Mutating a nanobody against a bacterial DUF4325 protein

The target, a bacterial DUF4325 domain-containing protein or one domain of it: MEISILENFSEYPGLRHCKISDKSGEEFYHSVLNEKFYEVFSNDEKLIVDLDNTGGYASSFLDEAFGNLVFDFTLEKVKNKIEIISTQEPHWKDMILDKTFKEWENRRLQKVNPVVTLTHKPWYRLVENNLIKDVWESPVVV

The starting binder, a 114-residue nanobody (VHH): QVQLVESGGGLVQAEGSLRLSCLVSGDIFTFESAGWYRQAPGKQREFVARITDGGSTFYADSVRGRFTISKDNSKKTLYLQMGSLQPEDTAVYYCRLLSDNDYWGQGTQVTVSS

In silico complex, binder last:
Amino acid sequence: MEISILENFSEYPGLRHCKISDKSGEEFYHSVLNEKFYEVFSNDEKLIVDLDNTGGYASSFLDEAFGNLVFDFTLEKVKNKIEIISTQEPHWKDMILDKTFKEWENRRLQKVNPVVTLTHKPWYRLVENNLIKDVWESPVVV
Amino acid sequence: QVQLVESGGGLVQAEGSLRLSCLVSGDIFTFESAGWYRQAPGKQREFVARITDGGSTFYADSVRGRFTISKDNSKKTLYLQMGSLQPEDTAVYYCRLLSDNDYWGQGTQVTVSS
């Protein structure tokens, strides 16, 4: 399965959180990425996410979106199922795979929950090998 | 506080040229992406061109070869050199500076007459 930020989300992605930016990484995760990853989780298919052809990214956008993916599904399940296309700016792929994944796996193991800044529809999280759809975090004042 | 001020818009005949400038006032002229977007009446805002802090440039297919983005770090200014202008280039042009914040200018009108 292939999705792109350009076609499935925005031509001009914003910052980390919904409260500080339109088209945020938080919005992308909760409106697109979580459900798309769930759709490939139980099969042999990979999720390909194409970053090319947008107006560019803040690093915080990508960190929030792909960090939450690792938090909800674990690094072990994510690293073999996701592929990042970033041919225009290859350093985004490197940052996601080498920095974001590592930092958010540690965050998951330390039980430091993700921050949400708006209410979202229920989303999937892997709990004791079961995918559960729930509202896992309540909005904070930021 | 950072503000982006566009200038250089106006009325030009088809096949003409304009140079847009975007002055960045305030303490910040570092970014992961800086660039130009445009919005024609009744249409969605669309990407035109962007430049990274390291100087790499990217263009929408509709403007490639006709437009050139550049920056002058000492003047804290982004430029868009627009050549071979066509009526379909008529829009409000916005500059954007994206980093730890997402800054947009107020826009400058470009009108290309046939």

The site is mostly loop. It takes in target Glu11 to Leu15 with nearby Ile20 to Asp22, the stretch from Asn53 to Ser59 around Gly55 and Gly56, and a patch of Gln88, Glu89 and Trp92. The nanobody meets it with all three CDRs and part of its framework. Numbering is sequential along each chain and follows no antibody scheme. All structures and binding outcomes here are computed predictions, not measurements.

Design 1. Arg50Thr + Phe58Leu changes CDR2 of the starting binder, our first parent. Arg50 hydrogen-bonds to the target's Thr54 backbone, lies against Gly55 and Gly56, and forms a salt bridge with Glu89, while Phe58 rests on target Gln88. Upon this double mutation, the complex is predicted to form far more readily, and the design becomes the parent. Thr50 sits against target Gly55 and hydrogen-bonds to its backbone, and Leu58 keeps the Gln88 contact. Elsewhere, binder Phe47 reaches target Thr54 and binder Arg96 bonds to the target's Tyr12 backbone, although binder Glu46 comes near the like charge of target Glu11. Smaller side chains may let the surfaces settle closer, but neither mutation can be credited alone.

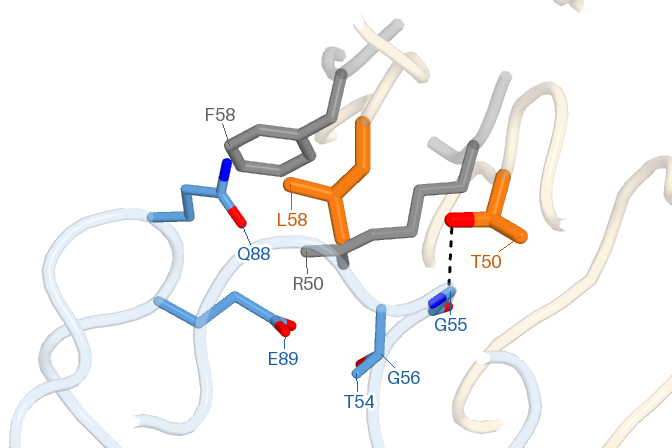
Arg50Thr + Phe58Leu, with old side chains in gray, new ones in orange, and target Thr54, Gly55, Gly56, Gln88 and Glu89 in blue. These views use one predicted model apiece and draw its polar contacts as dashes; some don't hold up in repeat predictions, and the text doesn't count them.

Design 2. Glu32Tyr puts an aromatic ring into CDR1. In the parent, Glu32 lies against target Ala58 and hydrogen-bonds to both the backbone and side chain of Ser59. Per the model, binding moves sharply downward, and the parent stays. The mutant cannot be placed with confidence, so there are no new contacts to read. A carboxylate suits exposed backbone amides and serine hydroxyls, and a bulky phenol probably cannot reproduce that arrangement.

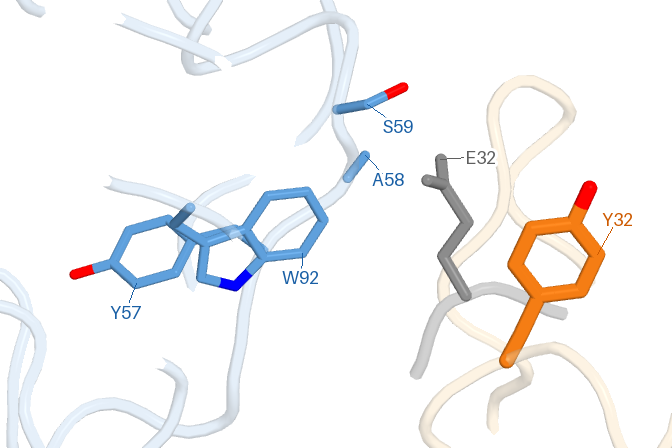
Glu32Tyr beside target Tyr57, Ala58, Ser59 and Trp92.

Design 3. Asp100Met replaces a CDR3 residue that only grazes target Leu15. This mutant looks like an improvement in predicted binding, and it is carried forward. Met100 likewise just brushes Leu15, while over in CDR2, Leu58 gains contact with target Glu89. Shedding a negative charge near an acidic target may help, but the contacts do not really explain the gain.

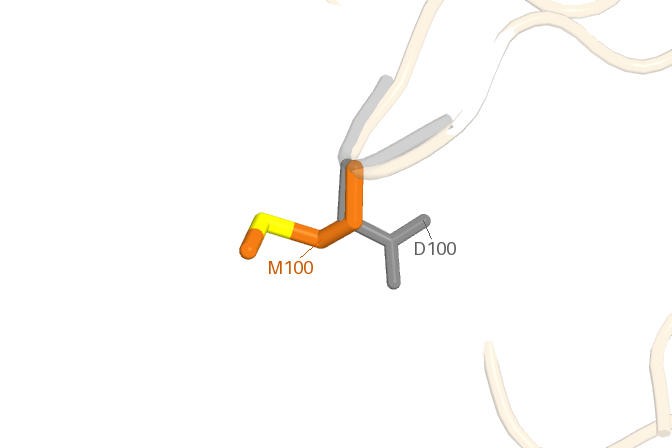
Asp100Met, with no target residue close enough to be drawn.

Design 4. Leu98Asn makes a CDR3 side chain polar at much the same size. Leu98 spans two target segments, touching Gly14 and Leu15 on one and Tyr57 and Ala58 on the other. The binder carrying Asn98 is predicted to underperform the parent by a wide margin. No reliable pose emerges. An amide is costly to bury without hydrogen-bond partners, and this largely nonpolar spot may offer it none.

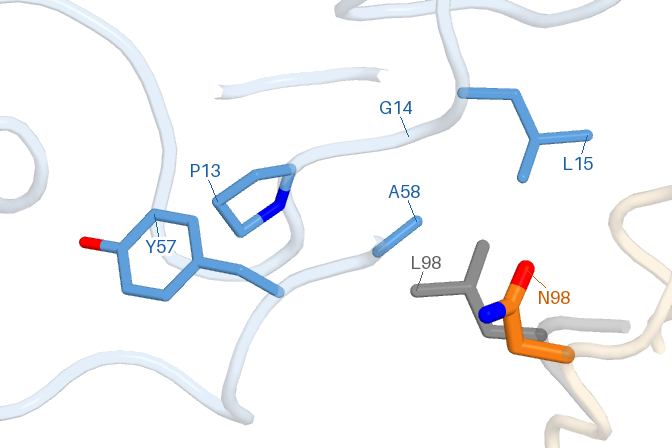
Leu98Asn overlaid on the parent's pose, with target Pro13, Gly14, Leu15, Tyr57 and Ala58.

Design 5. Consider Leu98Tyr, which puts a larger side chain where leucine meets target Gly14, Leu15, Tyr57 and Ala58. It greatly worsens modelled binding and leaves the docking uncertain, so Leu98 stays. Taken with the asparagine result, this suggests a space suited to a medium aliphatic group, with little tolerance for polarity or a rigid ring.

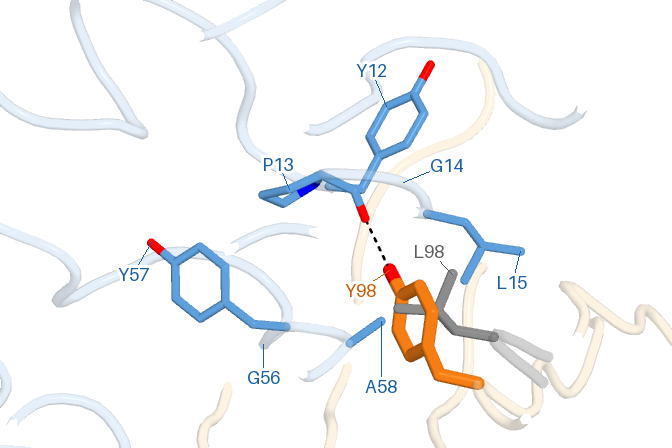
Leu98Tyr among target Tyr12 to Leu15 and Gly56 to Ala58.

Design 6. Asp102Ala trims a CDR3 residue that rests against target Leu15 and Ser21. With the carboxylate gone, the complex is expected to form far less readily, and its geometry is no longer well defined. Alanine may be too short to keep those contacts, and it offers nothing polar to the serine.

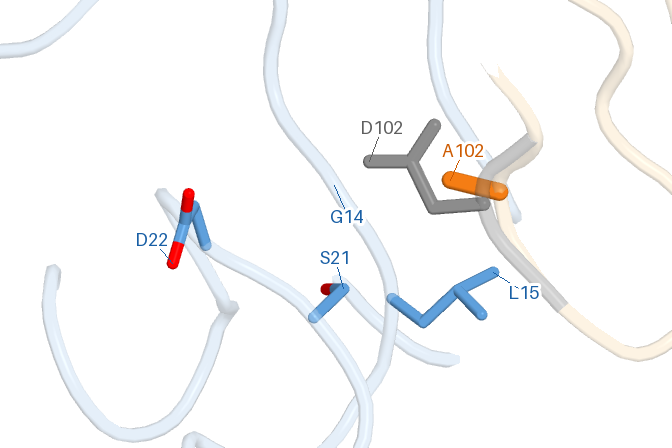
Asp102Ala overlaid on the parent's pose, with target Gly14, Leu15, Ser21 and Asp22.

Design 7. Glu32Met keeps a long, flexible side chain where glutamate touches target Ala58 and hydrogen-bonds to Ser59. Computed binding drops steeply relative to the parent, with no trustworthy placement. Methionine has the reach but is a poor hydrogen-bond acceptor, so length alone seems insufficient.

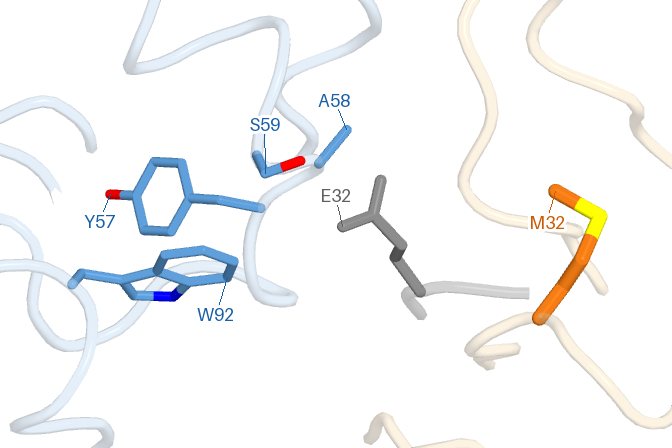
Glu32Met overlaid on the parent's pose, with target Tyr57, Ala58, Ser59 and Trp92.

Design 8. Arg96Lys conserves the positive charge at the base of CDR3. Arg96 leans on target Tyr12 and hydrogen-bonds to the backbones of Tyr12 and Pro13. Honestly, the mutant looks like a large step backward in the prediction, and its pose is doubtful. The likely reason is that a flat guanidinium can span neighbouring carbonyls in a way that lysine's amine cannot.

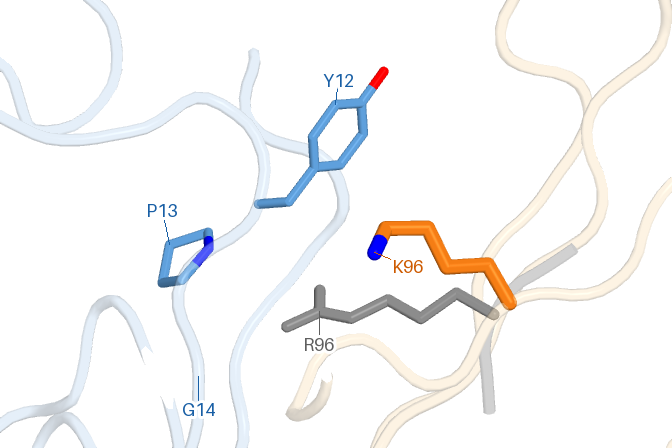
Arg96Lys beside target Tyr12, Pro13 and Gly14.

Design 9. Leu58Phe + Asn101Ala restores the original ring in CDR2 and shortens a CDR3 residue. Leu58 contacts target Glu89, and Asn101 only skims target Leu15 and Ile20. The binder carrying both falls far short of the parent in predicted binding and finds no convincing orientation. The ring might crowd the interface, or Asn101 might support the shape of CDR3, but the pair does not separate these possibilities.

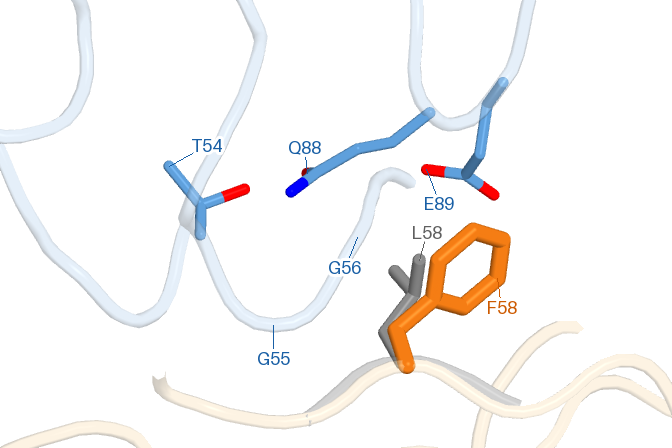
Leu58Phe overlaid on the parent's pose, with target Thr54, Gly55, Gly56, Gln88 and Glu89.

Design 10. Take Arg96Trp + Ser99Val, both in CDR3, where Arg96 holds the target backbone at Tyr12 and Pro13 and Ser99 lightly touches target Leu15. The pair severely weakens modelled binding, leaving no dependable contacts to inspect. Losing the arginine's hydrogen bonds would fit the lysine result, although Val99 may contribute.

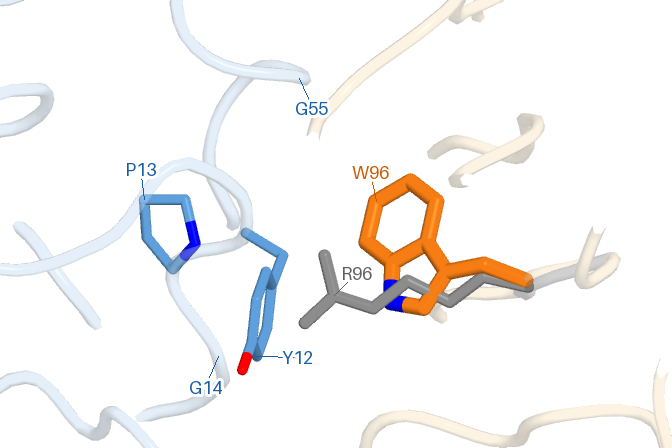
Arg96Trp overlaid on the parent's pose, with target Tyr12, Pro13, Gly14 and Gly55.

Design 11. Arg96Asn + Asp102Gly shortens the side chain bonded to target Tyr12 and Pro13 and removes the one against target Leu15 and Ser21. Upon these mutations, the complex is predicted to form much less readily, with no settled pose. Both positions have already proved sensitive, so either could be responsible, and glycine may also loosen CDR3.

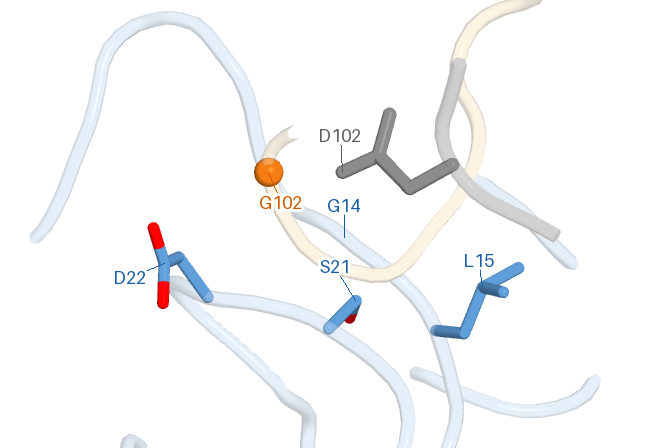
Asp102Gly overlaid on the parent's pose, with target Gly14, Leu15, Ser21 and Asp22.

Design 12. Glu32Asp keeps the carboxylate that meets target Ser59, beside Ala58, but draws it back by one methylene. Per the model, binding moves far below the parent's, and the placement is unreliable. Together with the methionine result, this implies that the position needs both the acidic group and glutamate's reach.

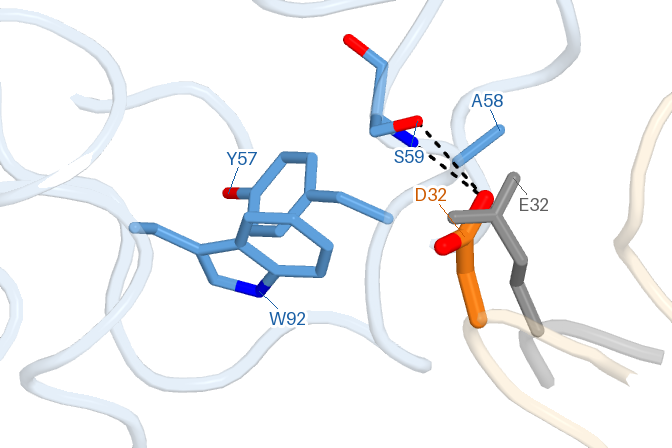
Glu32Asp beside target Tyr57, Ala58, Ser59 and Trp92.

Design 13. Glu32Tyr comes up again, now on the parent carrying Met100, where Glu32 still engages target Ala58 and Ser59. The mutant looks like a major setback in computed binding, once more without a credible pose. The change in CDR3 apparently does not make the bonds to Ser59 dispensable.

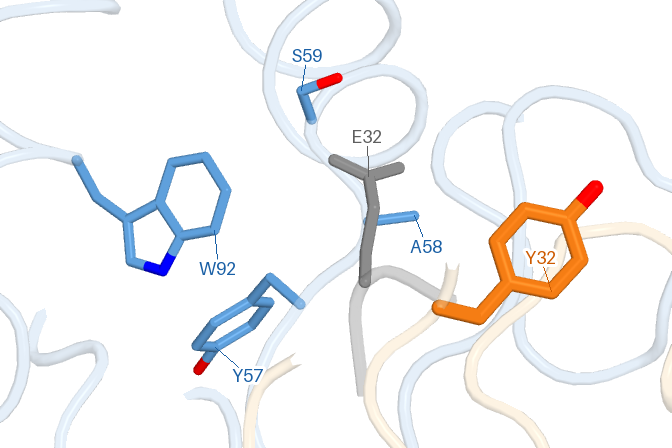
Glu32Tyr overlaid on the parent's pose, with target Tyr57, Ala58, Ser59 and Trp92.

Design 14. Ser33Arg places a long, positive side chain in CDR1, where serine hydrogen-bonds to the backbone of target Gly55. The binder carrying Arg33 outperforms the parent in predicted binding and takes its place. Arg33 lies along target Gly56, hydrogen-bonds to the Tyr57 backbone and forms a salt bridge with Glu89. Binder Asp102 also gains a hydrogen bond to target Ser21, while binder Tyr37 loses touch with target Gly55, and binder Leu98 with target Tyr57 and Ala58. The new polar contacts plausibly outweigh the lost packing, with Glu89 regaining the kind of partner it originally has in Arg50.

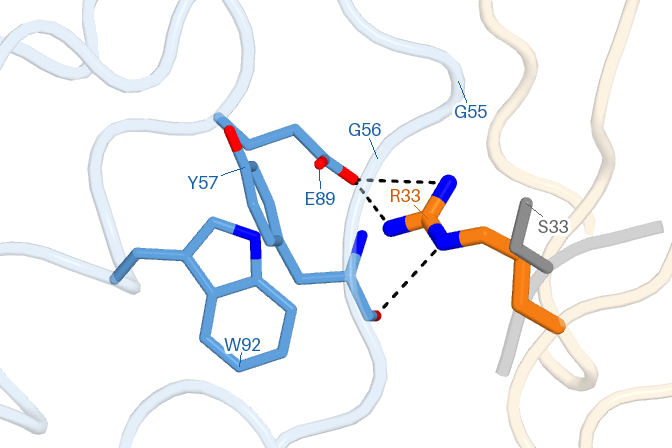
Ser33Arg beside target Gly55, Gly56, Tyr57, Glu89 and Trp92.

Design 15. Consider Arg33Thr + Asp102Trp. Arg33 engages target Gly56, Tyr57 and Glu89, while Asp102 touches target Leu15 and hydrogen-bonds to Ser21. The combination makes predicted binding far worse and gives no clear pose, so the parent stands. Threonine cannot make the salt bridge, and tryptophan may be too large beside Ser21, but their separate effects are unknown.

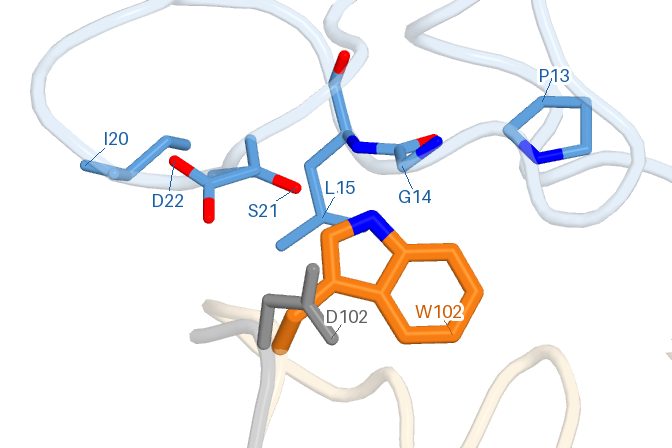
Asp102Trp overlaid on the parent's pose, with target Pro13 to Leu15 and Ile20 to Asp22.

The best overall is design 14, carrying Ser33Arg + Arg50Thr + Phe58Leu + Asp100Met. It is predicted to bind far better than the starting nanobody, and its interface is modelled with confidence.

Its sequence: QVQLVESGGGLVQAEGSLRLSCLVSGDIFTFERAGWYRQAPGKQREFVATITDGGSTLYADSVRGRFTISKDNSKKTLYLQMGSLQPEDTAVYYCRLLSMNDYWGQGTQVTVSS

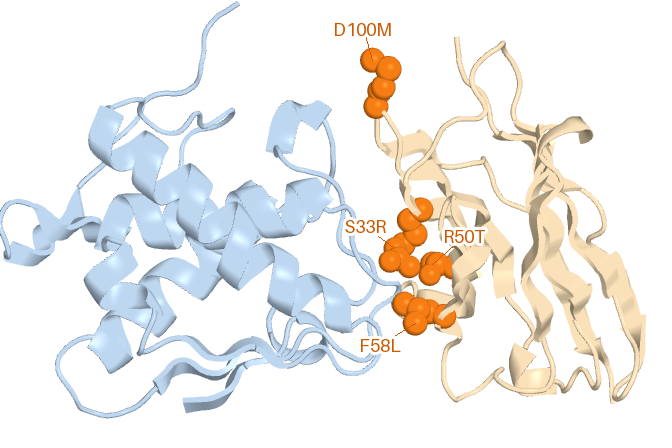
The whole final complex, with the target in pale blue, the binder in pale orange and side chains that differ from the start as orange spheres.

Against this target, the predictions favor side chains that hydrogen-bond to exposed backbone from the proper distance. Binder position 32 wants glutamate for target Ser59, and position 96 wants arginine for target Tyr12 and Pro13. Arginine at 33 reaches both the target's Tyr57 backbone and the charge of Glu89. Around target Leu15, the preferred binder residues are an aliphatic leucine at 98 and a small, polar aspartate at 102, which also bonds to target Ser21.

In CDR2, the compact Thr50 and Leu58 are favored as a pair, and in CDR3 methionine is preferred to aspartate at 100 for reasons that remain unclear. The framework supplies further packing, untested by mutation: binder Tyr37, Arg45 and Trp104 gather around target Tyr12, and binder Phe47 lies on target Glu11, Thr54 and Gly55.

The predictions argue against a polar or bulky residue at 98, against stripping the side chain at 102, and against replacing Glu32 or Arg96. Even swaps that keep the charge at those last two positions cost heavily in modelled binding, which suggests that reach and hydrogen-bond geometry must be preserved as well.